The starting design is a nanobody that sits against the mRNA interferase ChpB from Pediococcus, with its CDR3 loop along a target strand and its CDR2 loop on a neighbouring helix.

The target sequence is: MKKLTNGNKLYEQGDLVWINFSPTEGHEQRGRRPALVFSIADTQKIDGVMLVLPITSTKNYRSLSIKINTPDVYGKVLVDQVKTIDPSSEERDVEYIGTCPNDVFDAVDDLFDQLIHK

The starting nanobody is: QVQLVESGGGSVQAGGSLRLSCAASGNTFSIVSMGWFRQAPGKEREGVAALIIPIGKTYYADSVKGRFTVSLDNAKNTVYLQMNSLKPEDTALYYCAAATNGIFLPKNGGDDDDYWGQGTQVTVSA

The two are predicted to dock like this:
């Protein structure tokens, strides 16, 4: 795991991570789920943030999603639900899992490109 | 609510070609990807090719890249698999699949949430 010069962890594009997406109350773990780090590492160096795509294993209908199945992560990458995350936030509690398979990342990137360009 | 009907399987000598067809019917508006999987005796089912319908992008297993082409006739809701330069190793039961809940890729799909055809046998003799 690479680190920034201030000692905070640096996440790379294509990393799979655990993130708290909602506040936890007491010992509650609601909203903690895997996510795909979608932005390049420079966004963290410049502004201290990264863009992530949440991953869900729920059976709810999700047409703009790409299936992912690795030893550590199973579900669907939600391509239309990008979020900005401060990875140094203790409340977000970001934790590295592994690396997204290249074919999954490429499909996510291709679909995302279609959502933001005419 | 989606039904898939495959056709075009058969026997061919190595180096030959076959074209598989898969017609989708029912609630086809919800389909976001279609593709082909295969299973040889004693082996796990593996993805062969997939098409992401909203963007028209195709993905292939490494073992078939350059030899197989997946395509879609949108007006007929029919996906095709053109198989060229066939090898004995391509012998398998070929399944059409369609996804309405998350896009599958050759390596990352083909589960209980998808719709499946009955399969069509492809046999390639040396």
């Amino acid at each position: 795991m690479k680190k920034l010069t201030n000692g905070n962890k640096l996440y790379e594009q294509g990393d799979l991570v655990w993130i708290n997406f909602s506040p936890t109350e007491g010992h509650e773990q609601r909203g903690r789920r895997p996510a795909l780090v979608f932005s390049i590492a420079d966004t963290q160096k410049i502004d201290g943030v990264m863009l992530v795509l949440p991953i869900t294993s729920t059976k709810n209908y999700r047409s703009l999603s790409i299936k992912i199945n690795t030893p550590d992560v199973y579900g669907k990458v939600l391509v239309d639900q990008v979020k900005t995350i401060d990875p140094s936030s203790e409340e977000r509690d970001v934790e590295y899992i592994g690396t997204c398979p290249n074919d999954v990342f490429d499909a996510v990137d291709d679909l995302f490109d279609q959502l933001i360009h005419k | 609510q989606v039904q898939l009907v495959e056709s075009g399987g058969g026997s061919v000598q190595a180096g030959g070609s076959l074209r598989l067809s898969c017609a989708a019917s029912g609630n086809t508006f919800s389909i976001v990807s279609m593709g082909w999987f295969r299973q040889a005796p004693g082996k796990e089912r593996e993805g062969v090719a997939a098409l992401i319908i909203p963007i028209g992008k195709t993905y292939y297993a490494d073992s078939v890249k350059g030899r197989f082409t997946v395509s879609l006739d949108n007006a007929k809701n029919t996906v095709y698999l053109q198989m060229n330069s066939l090898k004995p190793e391509d012998t398998a039961l070929y399944y059409c699949a369609a996804a309405t809940n998350g896009i599958f890729l050759p390596k990352n799909g083909g589960d209980d949430d998808d719709y499946w055809g009955q399969g069509t046998q492809v046999t390639v003799s040396a």

Residues are numbered sequentially along each chain, without an antibody numbering scheme. In CDR3, I103 hydrogen bonds backbone to backbone with target S65 and K67, while D111 and D114 form salt bridges to that same lysine. The binder's I55, K57, Y59 and L105 meet the acidic helix. All structures and effects on binding here are computed predictions, not measurements.

What happens with G to S at position 102, in CDR3? The substitution is predicted to impair binding. The glycine's backbone hydrogen bonds to that of target R62, and with serine the nanobody has no reliable placement. This arrangement of the loop may need glycine's flexibility or small size, so the starting design stays.

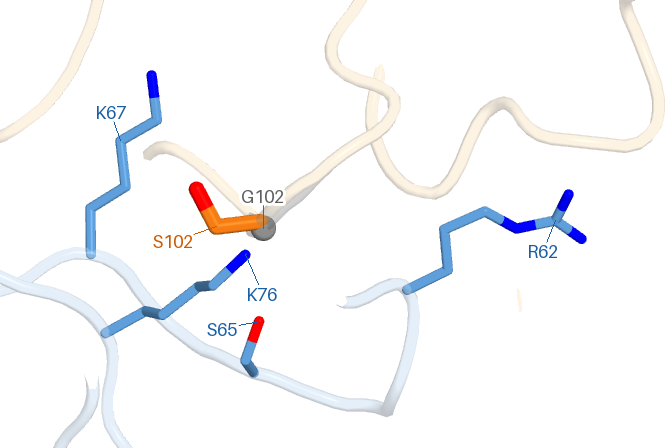
G to S at position 102, with the old side chain in gray, the new one in orange, and target R62, S65, K67 and K76 in blue. In every panel, a dashed line is a polar contact in that particular model; the text counts only contacts that most of the models share.

How about N to T at position 101, F to V at 104 and L to R at 105? Predicted affinity is far lower. N101 hydrogen bonds to target K76 and the backbone of K59, F104 grazes K67, and L105 rests against target D103, V104 and A107. The variant's position is uncertain. A long, charged arginine may suit that partly nonpolar patch poorly, though any of the three could be responsible.

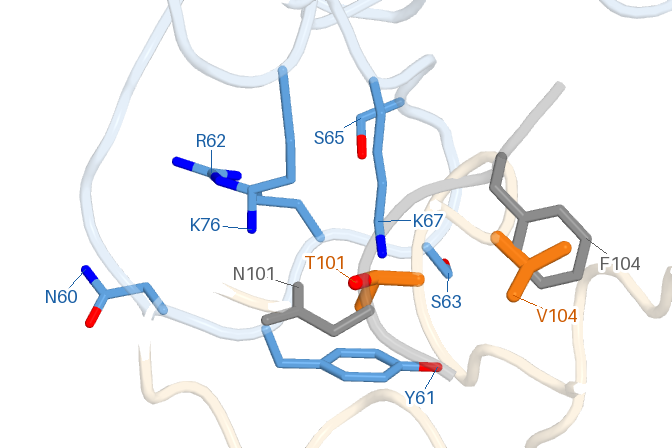
N to T at position 101 and F to V at 104, with target N60 through S63, K67 and K76.

What comes of Y to H at position 59, G to P at 102 and N to V at 108? Computed binding drops sharply. Y59 touches target A107 and hydrogen bonds to D110, G102 bonds to the target backbone, and N108 lies against target K67 and V104. No convincing complex emerges afterward. Proline restricts the backbone and histidine has less reach than tyrosine, but their effects cannot be separated here.

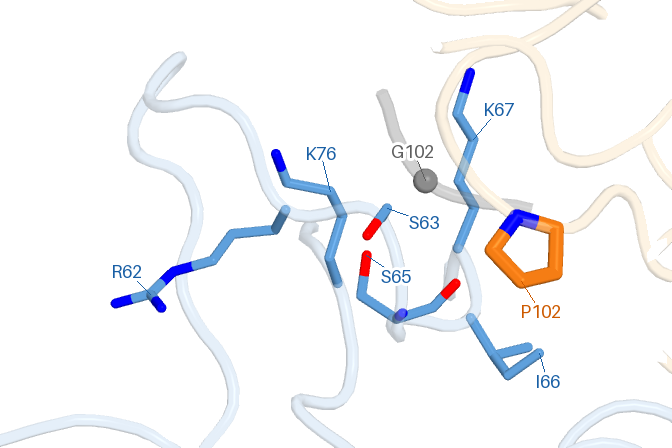
G to P at position 102, near target R62, S63, S65 and K67.

Where do S to A at position 30, N to R at 108 and D to T at 114 lead? This variant is predicted to bind much more weakly, and its contacts are unclear. S30, in CDR1, only brushes target Y61. The other substitutions put a positive charge beside target K67 and remove one of its acidic partners, a plausible source of trouble.

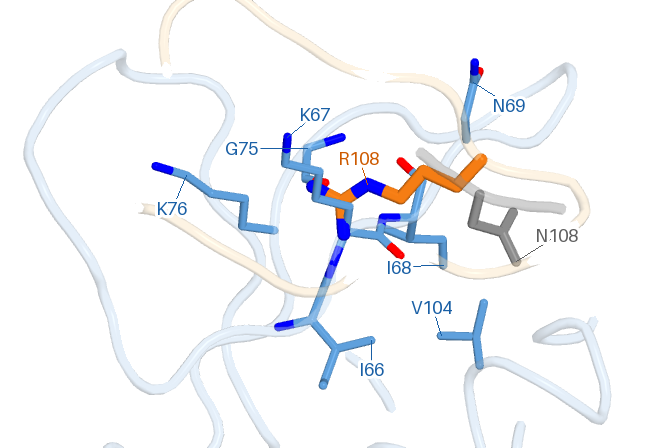
N to R at position 108, with target K67, I68, N69 and V104.

What if the starting design takes I to R at position 55 and K to E at 107? The pair is predicted to improve binding and becomes the best design so far. I55 lies against target D110, L111 and Q114, whereas R55 keeps Q114 and forms a salt bridge with target D113. Binder K107 touches target D103, while E107 leans on V104 with its negative charge close to that aspartate.

Nearby, the binder's K57 salt bridge and Y59 hydrogen bond move from target D110 to D106, and V32 loses touch with target S63. Arginine looks well matched to the acidic helix, although the gain belongs to both substitutions together.

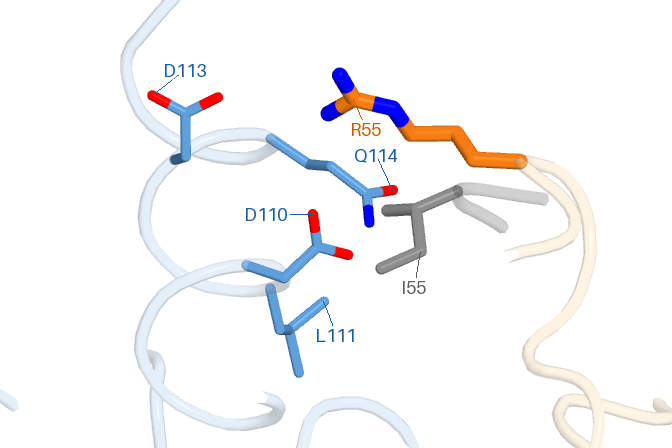
I to R at position 55, facing target D110, L111, D113 and Q114.

How does this design respond to L to P at position 105? The substitution is expected to hurt binding badly. Leucine covers target D103, V104 and A107, and the proline variant cannot be placed with confidence. Proline reaches less far and constrains the backbone, so it may distort the loop where it meets the helix.

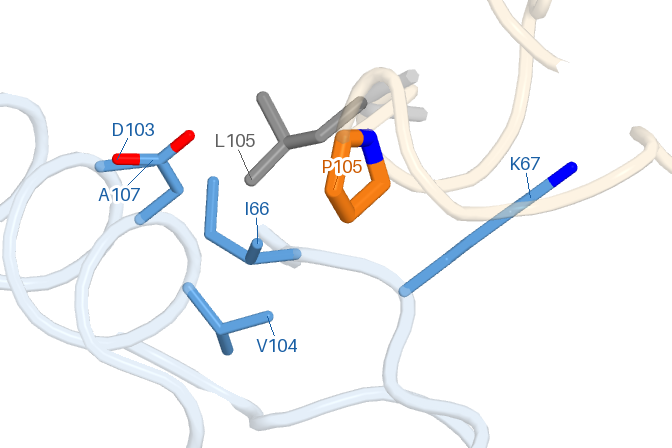
L to P at position 105, beside target D103, V104 and A107.

What about N to Y at position 108 with D to Y at 113, both in CDR3? Predicted affinity falls a long way. In the best design so far, N108 touches target K67 and hydrogen bonds to its backbone, while the binder's D113 pairs with its charge. The tyrosines have no dependable modelled contacts, but crowding and the lost charge are both possible explanations.

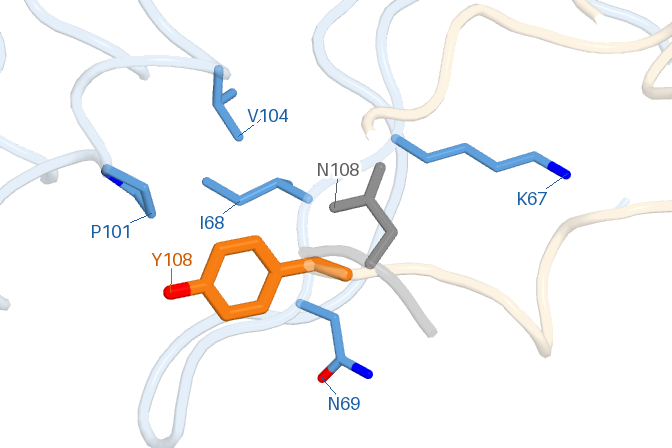
N to Y at position 108, with target K67, N69, P101 and V104.

What follows from R to I at position 55, G to L at 102 and E to L at 107? Computed binding goes down steeply, leaving the nanobody's placement in doubt. The round removes the arginine that pairs with target D113 and replaces the glutamate next to target V104. It also adds bulk where glycine skims target S65, K67 and their neighbours, perhaps more than the space allows.

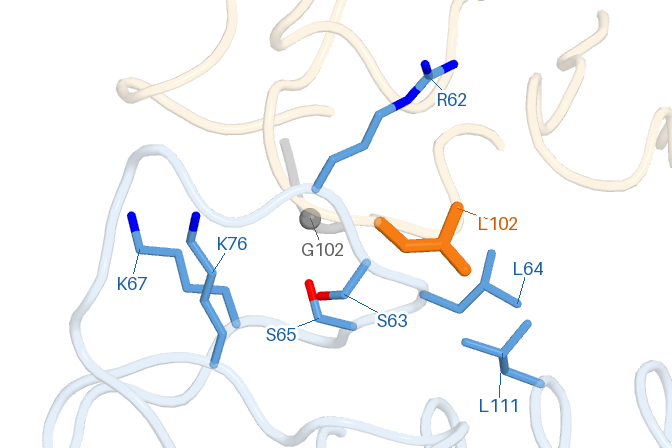
G to L at position 102, among target R62, S63, S65, K67 and K76.

How do T to V at position 100, L to V at 105 and N to S at 108 fare? Together they raise predicted affinity, and all three carry forward. T100 lightly touches target Y61 and S63, and V100 still brushes Y61. V105 holds on to target D103 and V104 but gives up A107. S108 stays against target K67 without asparagine's hydrogen bond.

Elsewhere, binder E107 gains contact with target P101 and a backbone hydrogen bond to D103, and binder D111 settles against K67. The salt bridges from R55 to target D113 and from binder D113 to K67 disappear. Smaller side chains may let CDR3 sit more snugly, though no substitution is tested alone.

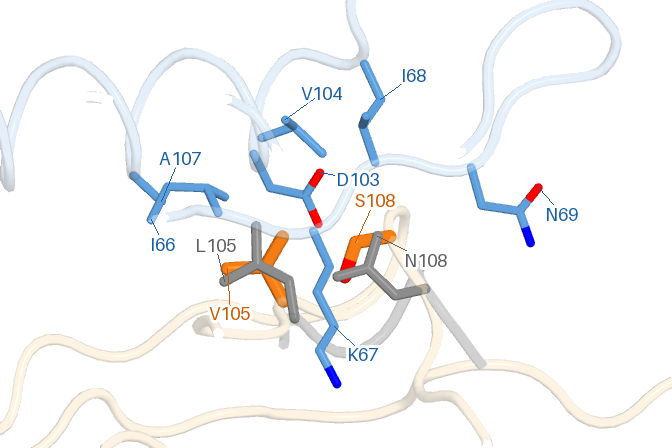
L to V at position 105 and N to S at 108, with target K67, D103, V104 and A107.

What is the effect of G to F at position 102 with S to R at 108? The result is predicted to bind far more weakly. Both small residues sit by target K67, glycine only just in contact, and their replacements leave no trustworthy picture of the complex. A large ring could crowd the strand, and arginine could repel the lysine.

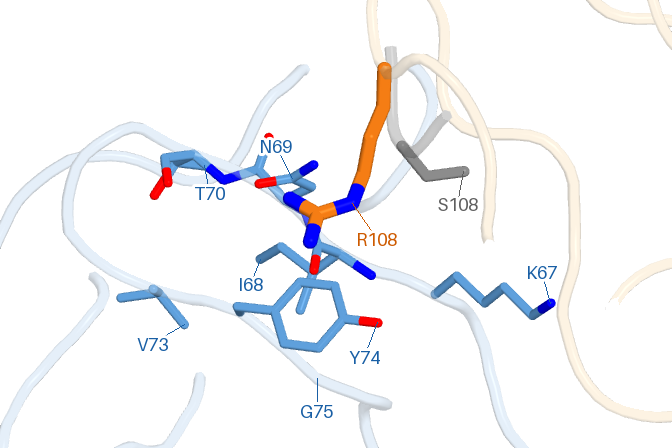
S to R at position 108, near target K67, I68, N69 and Y74.

And P to R at position 106? This is predicted to impair binding severely. Proline makes only glancing contact with target D103, and the arginine variant has no clear binding position. The contacts do not explain so large a loss, which suggests that proline helps to shape CDR3.

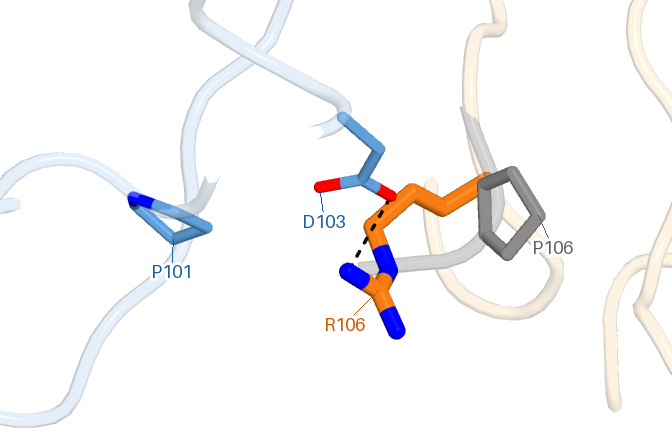
P to R at position 106, with target P101 and D103.

What does E to Y at position 107 do? Predicted affinity is lower, so glutamate stays. Tyrosine keeps the contact with target P101 and the backbone hydrogen bond to D103, but no longer nestles against that aspartate. The like-charge pairing goes away and R55 regains its salt bridge to target D113, both of which look favorable. The lost packing may matter more, but the contacts leave this unsettled.

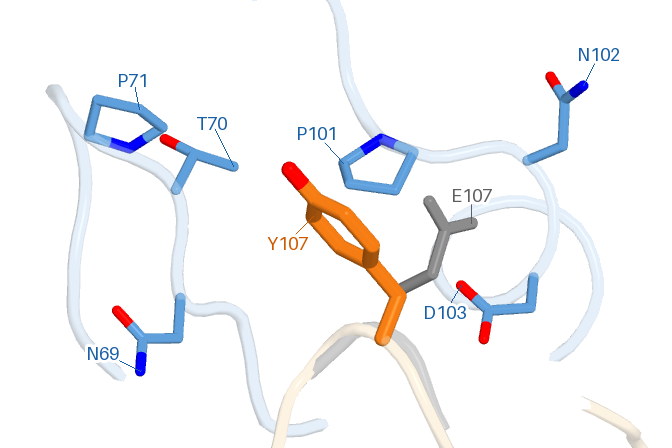
E to Y at position 107, near target N69, P101, N102 and D103.

How does G to S at position 102 play out in the best design so far? Computed binding goes up, and the serine is kept. Where glycine only skims the surface, serine hydrogen bonds to both the backbone and side chain of target S65 and rests against K67. Binder N101 also gains a backbone hydrogen bond with target S63. The same substitution is predicted to hurt the starting design, so the intervening changes have probably positioned the loop to use a small hydroxyl group.

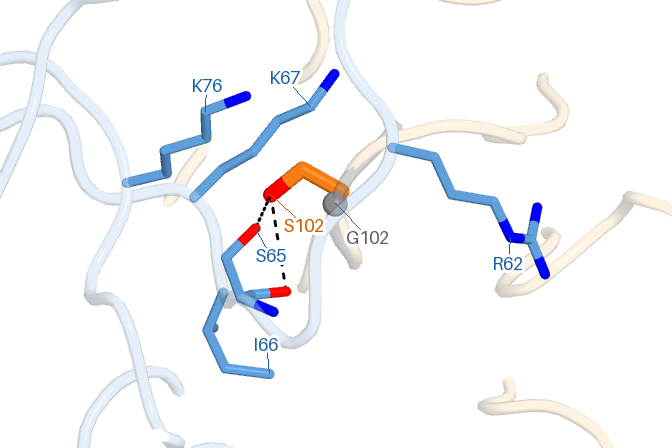
G to S at position 102, with target R62, S65, I66, K67 and K76.

What happens with I to L at position 103, P to V at 106 and D to L at 111? The combination is expected to hurt binding greatly, and the new contacts cannot be trusted. I103 pairs with the target strand and lies against I66, P106 grazes target D103, and D111 forms a salt bridge with K67. Altered packing, a looser loop and the missing charge could each contribute.

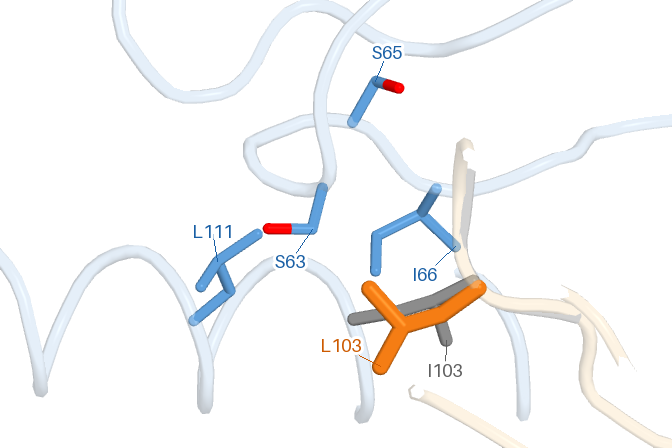
I to L at position 103, among target S63, S65, I66 and L111.

How about P to K at position 106? Predicted affinity is much lower. Proline's faint contact with target D103 gives way to an uncertain complex. As with arginine, a positive charge near that aspartate apparently cannot make up for losing the proline.

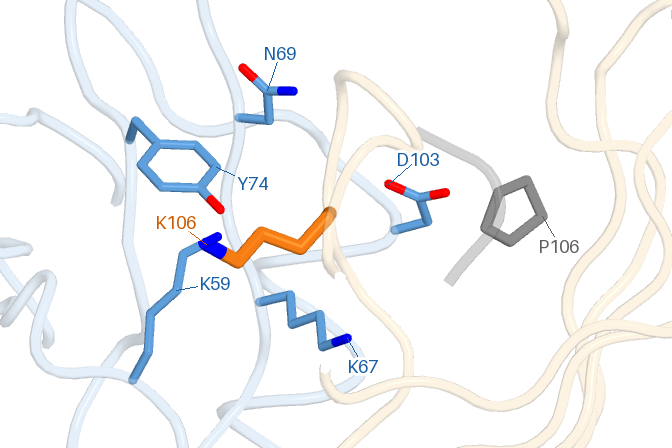
P to K at position 106, with target K67, N69, Y74 and D103.

The best design overall comes from the thirteenth round and is predicted to bind far more tightly than the start, with a confidently modelled interface. It carries I to R at position 55, T to V at 100, G to S at 102, L to V at 105, K to E at 107 and N to S at 108.

Its sequence is: QVQLVESGGGSVQAGGSLRLSCAASGNTFSIVSMGWFRQAPGKEREGVAALIIPRGKTYYADSVKGRFTVSLDNAKNTVYLQMNSLKPEDTALYYCAAAVNSIFVPESGGDDDDYWGQGTQVTVSA

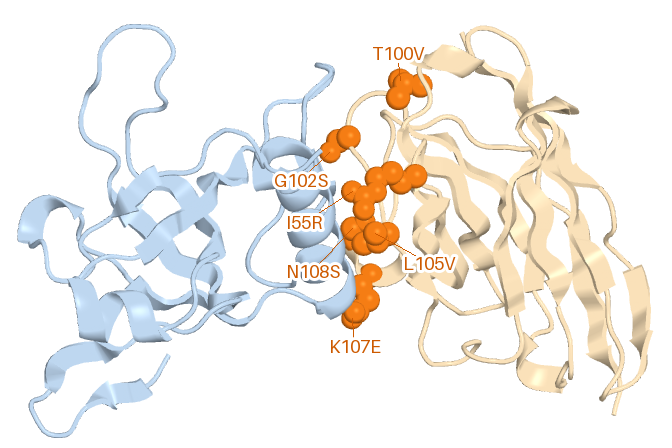
The whole final complex, with the target in pale blue, the binder in pale orange and the side chains that differ from the start as orange spheres.

Against ChpB, the predictions favor a CDR3 that pairs with the target backbone from S63 to K67 through binder N101 and I103, with the isoleucine's nonpolar side chain on I66. Around target K67, they favor acidic residues at binder positions 111 and 114 and small ones at 102 and 108, with serine at 102 helping only in the later setting. Along the target helix, the preferred binder offers positive R55 and K57 to D110 and D106, an aromatic hydrogen bond donor at 59 and a compact nonpolar residue at 105. Glutamate is preferred to tyrosine at binder position 107, despite the neighbouring acid.

The clearest things to avoid in the binder are proline at 105 and a basic residue in place of proline at 106, each predicted to be very costly alone. Bulky residues at 102 or 108 and loss of the acids around target K67 also look unfavorable, though that evidence comes only from combined substitutions.